# Shaping an antibody interface on a bacterial uracil-DNA glycosylase-like protein

The target is a bacterial protein containing a uracil-DNA glycosylase-like domain. The binder is an antibody Fv with a heavy chain (HC) and a light chain (LC).

Target: MPTYQPDILAPGLDVVFCGINPALTAQADGYNFSSPTNRFWTAIYRAGFTDRQLAPSEERTLLDYGCGITAVVARPTSAAHEVSNVEIRQSLSAFDTKMRNIAPGTLAFLGKPAISVALGTNSVGWGLQRDTVADAAAWVLPNPSGRNQRFTLEALVAAYAELYDYVAMNRSR

Starting design: VH: QVQLQQWGAGLLKPSETLSLTCAVYGGSLKGHKWSWIRQPPGKGLEWIGEITHSGTTNYNPSLKSRVTMSVDTSKNQFSLKVSSVTAADTAVYFCARFPSLKSDEDVWGKGTTVTVSS VL: QSVLTQPPSASGTPGQRVSISCSGSSSNIGIRLVWWYQQLPGTAPKLLIFDNILRPSGVPDRFSGSKSGTSASLAISGLRSEDEADYYCAARDIITLASVFGTGTKVTVL

The site joins two stretches of helix and loop, roughly Y45 to Y65 and E154 to R173. Numbering is sequential along each chain, and residues without HC or LC belong to the target. All structures and binding changes here are computed predictions, not measurements.

## Round 1

HC T52, in CDR-H2, rests against D51. What does HC T52→R do?

It is expected to hurt binding, so the starting design stays. No reliable pose emerges. Arginine could pair with aspartate, but may be too long for this spot.

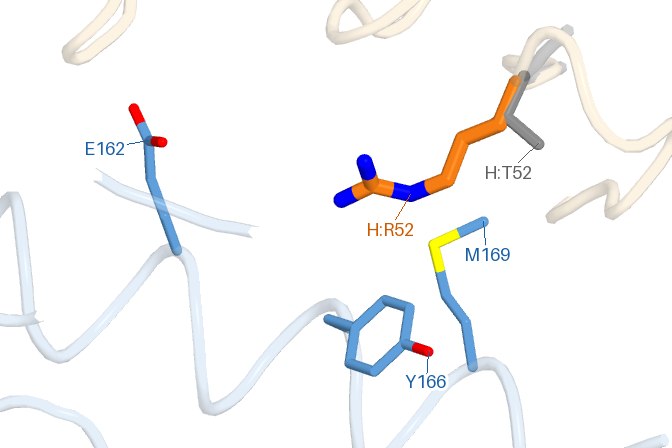
HC T52→R with the old binder overlaid on the new pose: old side chain gray, new one orange, and target E162, Y166 and M169 blue. Throughout, dashed lines are the polar contacts of just the one model drawn; a bond that most other predictions lack is treated as absent in the text.

## Round 2

LC L54, in CDR-L2, only grazes M169. How does LC L54→K fare?

This edit is expected to help greatly and is carried forward. The lysine lies against M169 and hydrogen-bonds to the backbones of A168 and M169. Its amine probably caps exposed carbonyls at the helix end, which leucine cannot do. Elsewhere, LC I94 gains contact with A158, and LC L97 with Y45.

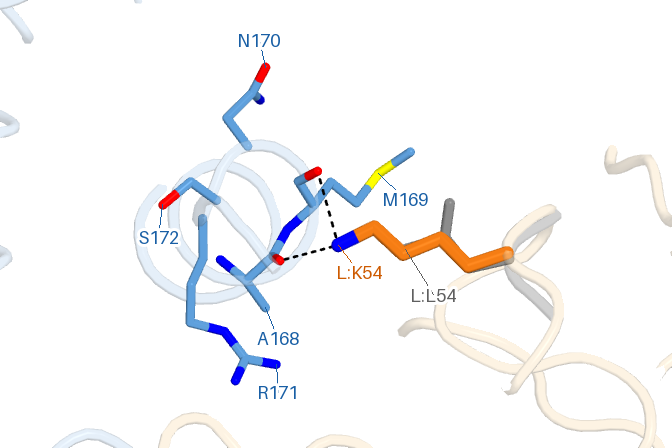
LC L54→K with target A168 through S172.

## Round 3

LC R32, in CDR-L1, hydrogen-bonds to the A47 backbone, touches A161 and forms a salt bridge with D165. What follows from LC R32→F?

Against the best design so far, it is expected to hurt badly and is dropped. The pose becomes uncertain. Arginine links both stretches of the site, and the likely problem is that phenylalanine can make neither polar bond.

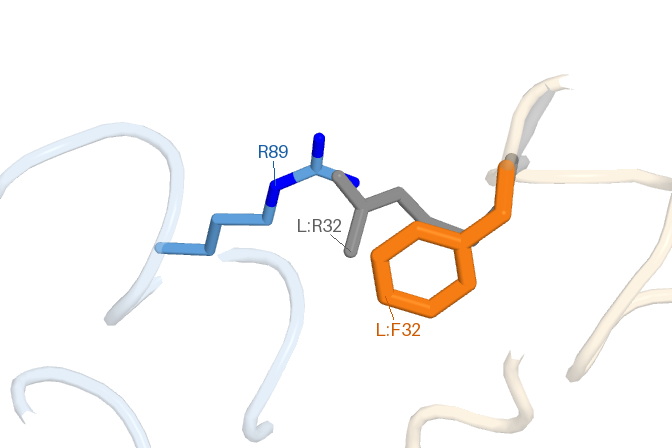
LC R32→F in overlay, with target R89.

## Round 4

LC N52 brushes M169, LC K54 holds that helix end, and LC R32 links A47 to D165. What about LC R32→M / LC N52→S / LC K54→N?

The set is expected to hurt severely and is discarded. With no dependable pose, the cause is a guess: methionine lacks arginine's charge, and asparagine lacks lysine's reach.

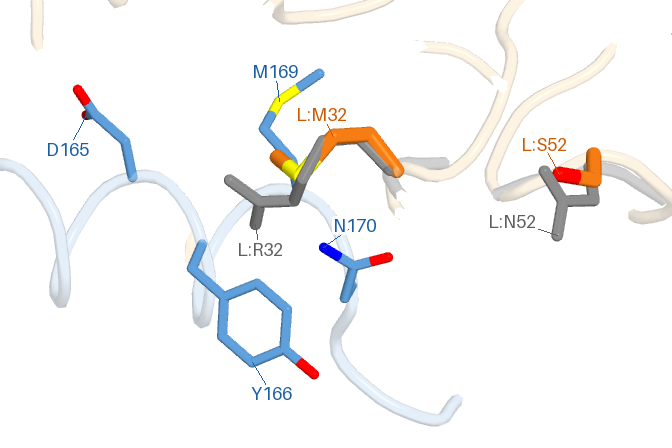
LC R32→M / LC N52→S in overlay, with target D165, Y166, M169 and N170.

## Round 5

HC S100, in CDR-H3, makes a backbone hydrogen bond to R171, while LC L33 lies against M169 and D165, the partner of LC R32. Where does HC S100→F / LC R32→N / LC L33→H lead?

These edits are expected to hurt greatly, and none is kept. The binder cannot be placed reliably. Removing the arginine may suffice to explain this, though the other edits could contribute.

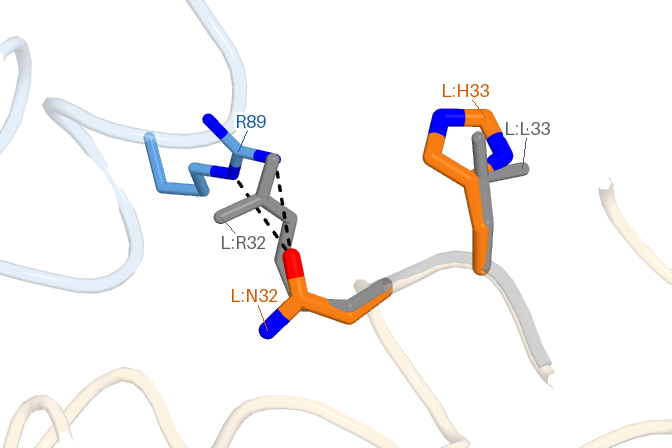
LC R32→N / LC L33→H in overlay, with target R89.

## Round 6

LC I94, in CDR-L3, sits on V157 and A158. Does LC I94→L matter?

Predicted binding is about the same, so the edit is not adopted here. Leucine touches the same pair, suggesting that this hydrophobic patch accepts either shape.

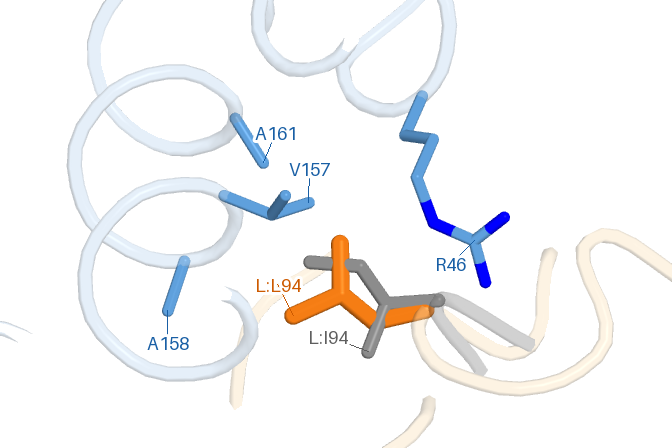
LC I94→L with target R46, V157, A158 and A161.

## Round 7

LC L33 covers D165 and M169. What happens with LC L33→K?

It is expected to hurt sharply, so leucine stays. No trustworthy pose results, despite the nearby acid. D165 already pairs with LC R32, so lysine may crowd like charges together while sacrificing hydrophobic contact with M169.

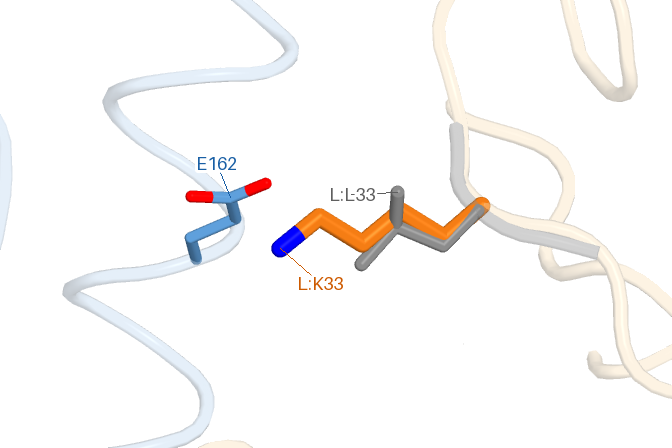
LC L33→K in overlay, with target E162.

## Round 8

HC L101 nestles against Y164, V167 and A168 and, like HC S100, makes a backbone hydrogen bond to R171. LC L33 still covers D165 and M169. How does HC S100→T / HC L101→F / LC L33→R compare?

The combination is expected to hurt heavily and is set aside. Its pose is unresolved. Positive charge at LC 33 echoes round 7, and phenylalanine may be too bulky, but their effects cannot be separated.

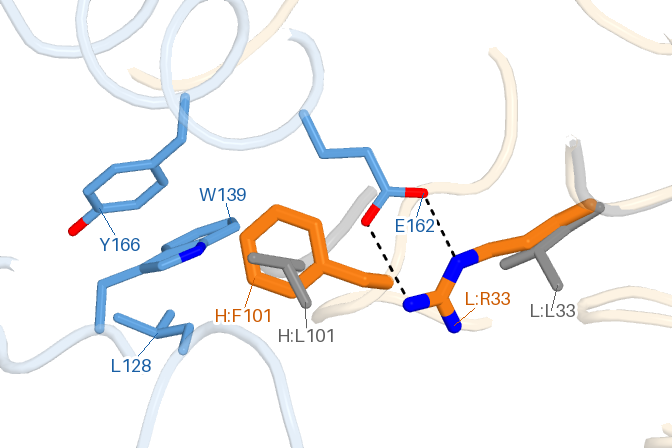
HC L101→F / LC L33→R in overlay, with target L128, W139, E162 and Y166.

## Round 9

HC K102 hydrogen-bonds to the D64 backbone, LC I94 touches V157 and A158, and LC S99 has no lasting target contact. What comes of HC K102→Q / LC I94→L / LC S99→I?

Together they are expected to help, and all three enter the best design so far. HC Q102 only skims F49, Y65 and R171, while contacts at both LC positions are unchanged. HC L101, however, gains contact with F49 and a backbone hydrogen bond to Y164, and HC D104 forms a salt bridge with R173. CDR-H3 may be settling better, though no single edit can take the credit.

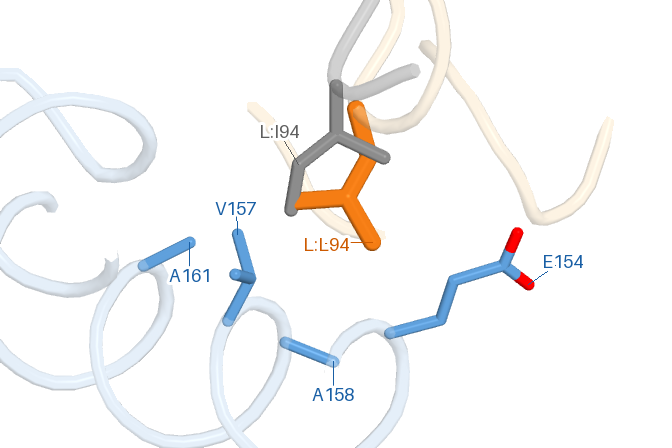
LC I94→L with target E154, V157, A158 and A161.

## Round 10

HC T56 lightly touches Y45 and R52, HC S100 keeps its backbone bond to R171, and LC I95 leans on E154. What does HC T56→K / HC S100→E / LC I95→N bring?

It is expected to hurt greatly and is left behind. No firm pose is available to explain why. Lysine might repel R52, or asparagine might give up useful packing.

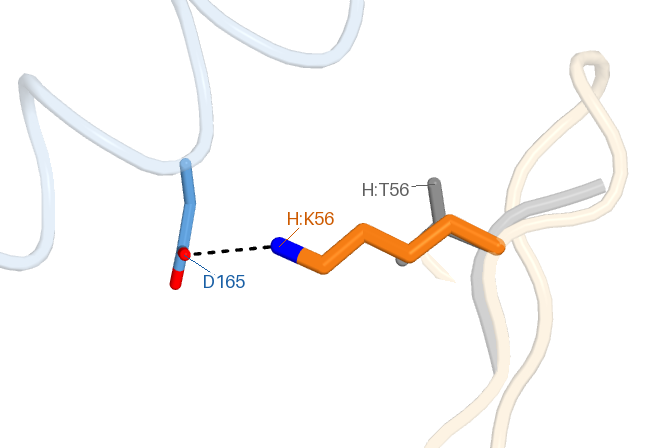
HC T56→K in overlay, with target D165.

## Round 11

HC S54, in CDR-H2, scarcely reaches R52. What is the effect of HC S54→D?

Aspartate is expected to help and is kept. It lies against R52 and forms a salt bridge, the likely source of the gain. HC Q102 also settles onto Y65, while the bridge from HC D104 to R173 is lost.

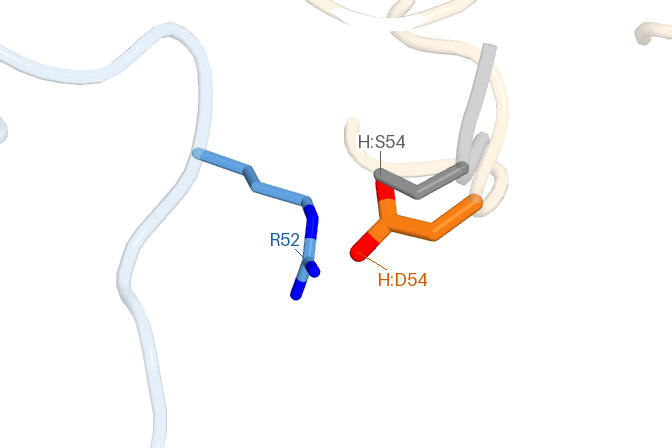
HC S54→D with target R52.

## Round 12

HC H32, in CDR-H1, makes glancing contact with D51. How about HC H32→Y?

Little change is expected, and histidine remains. Tyrosine's contact is just as faint, so this position probably lies at the rim of the interface.

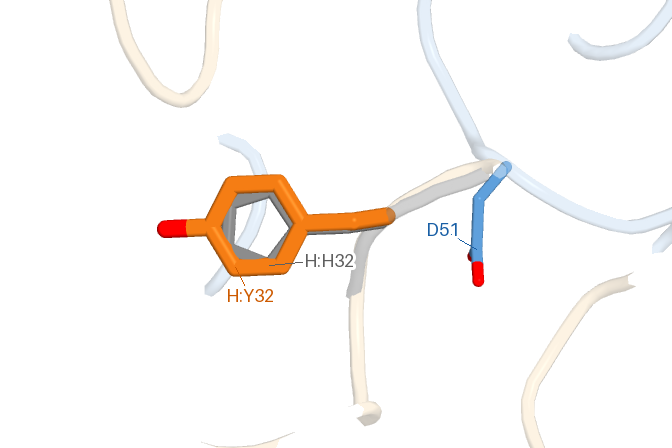
HC H32→Y with target D51.

## Round 13

HC D104 now merely brushes R173. What does the longer acid of HC D104→E do?

It is expected to make little difference and is not retained. Glutamate grazes R171 instead, apparently without turning its reach into a steady salt bridge.

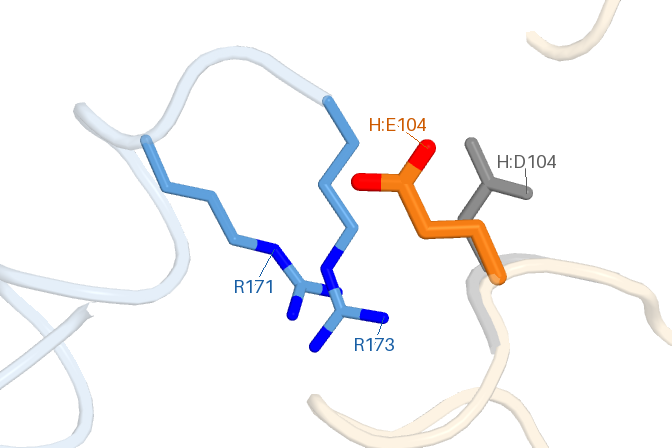
HC D104→E with target R171 and R173.

## Round 14

HC L101 sits among F49, Y164, V167, A168 and R171, HC D104 brushes R173, and LC R32 engages A47, A161 and D165. How does HC L101→I / HC D104→G / LC R32→K turn out?

The trio is expected to hurt badly and is rejected. LC K32 keeps the A47 hydrogen bond but loses A161 and the D165 salt bridge. HC I101 loses F49, and HC G104 makes no stable contact. Elsewhere, LC L94 gains A161 and LC I95 loses E154. Preserving charge or hydrophobicity seems insufficient when shape changes, although no edit is tested alone.

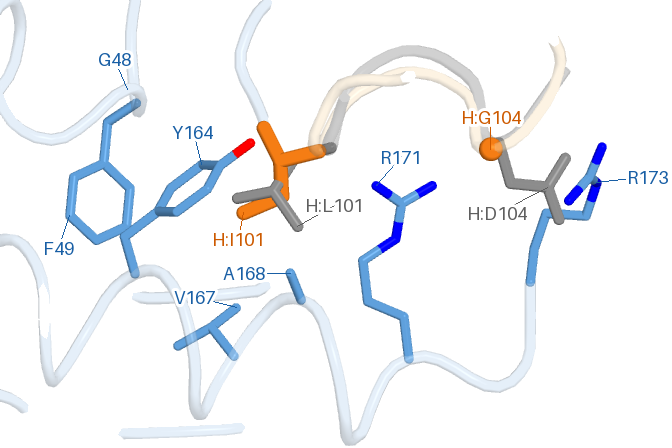
HC L101→I / HC D104→G with target F49, Y164, V167, A168, R171 and R173.

## What the target wants

The best design overall carries HC S54→D / HC K102→Q / LC L54→K / LC I94→L / LC S99→I and is predicted to bind far better than the start.

Final design: VH: QVQLQQWGAGLLKPSETLSLTCAVYGGSLKGHKWSWIRQPPGKGLEWIGEITHDGTTNYNPSLKSRVTMSVDTSKNQFSLKVSSVTAADTAVYFCARFPSLQSDEDVWGKGTTVTVSS VL: QSVLTQPPSASGTPGQRVSISCSGSSSNIGIRLVWWYQQLPGTAPKLLIFDNIKRPSGVPDRFSGSKSGTSASLAISGLRSEDEADYYCAARDLITLAIVFGTGTKVTVL

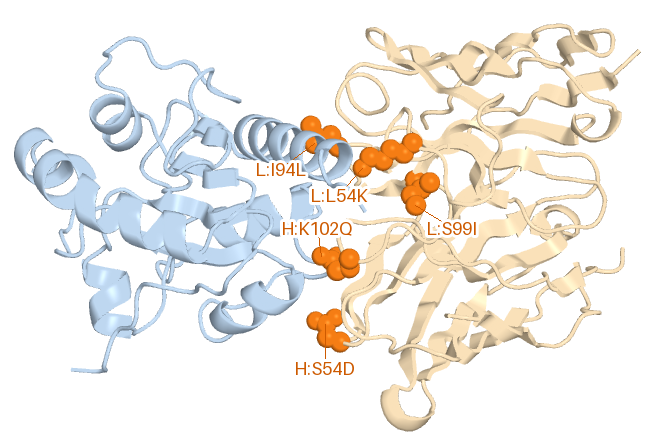
The final complex, with the target pale blue, the binder pale orange and side chains that differ from the start as orange spheres.

The predictions favor three well-placed charges: arginine at LC 32 linking A47 and D165, lysine at LC 54 meeting the backbone at the helix end, and aspartate at HC 54 facing R52.

Around them, they favor aliphatic packing: leucine at HC 101 among F49, Y164, V167 and A168, leucine at LC 33 on M169, and leucine or isoleucine at LC 94. HC Q102 and LC I99 are supported only as part of a group, while the edits at HC 32 and from aspartate to glutamate at HC 104 change little.

They argue against replacing LC R32, and against putting a long positive side chain at LC 33 or HC 52 merely because an acid lies nearby.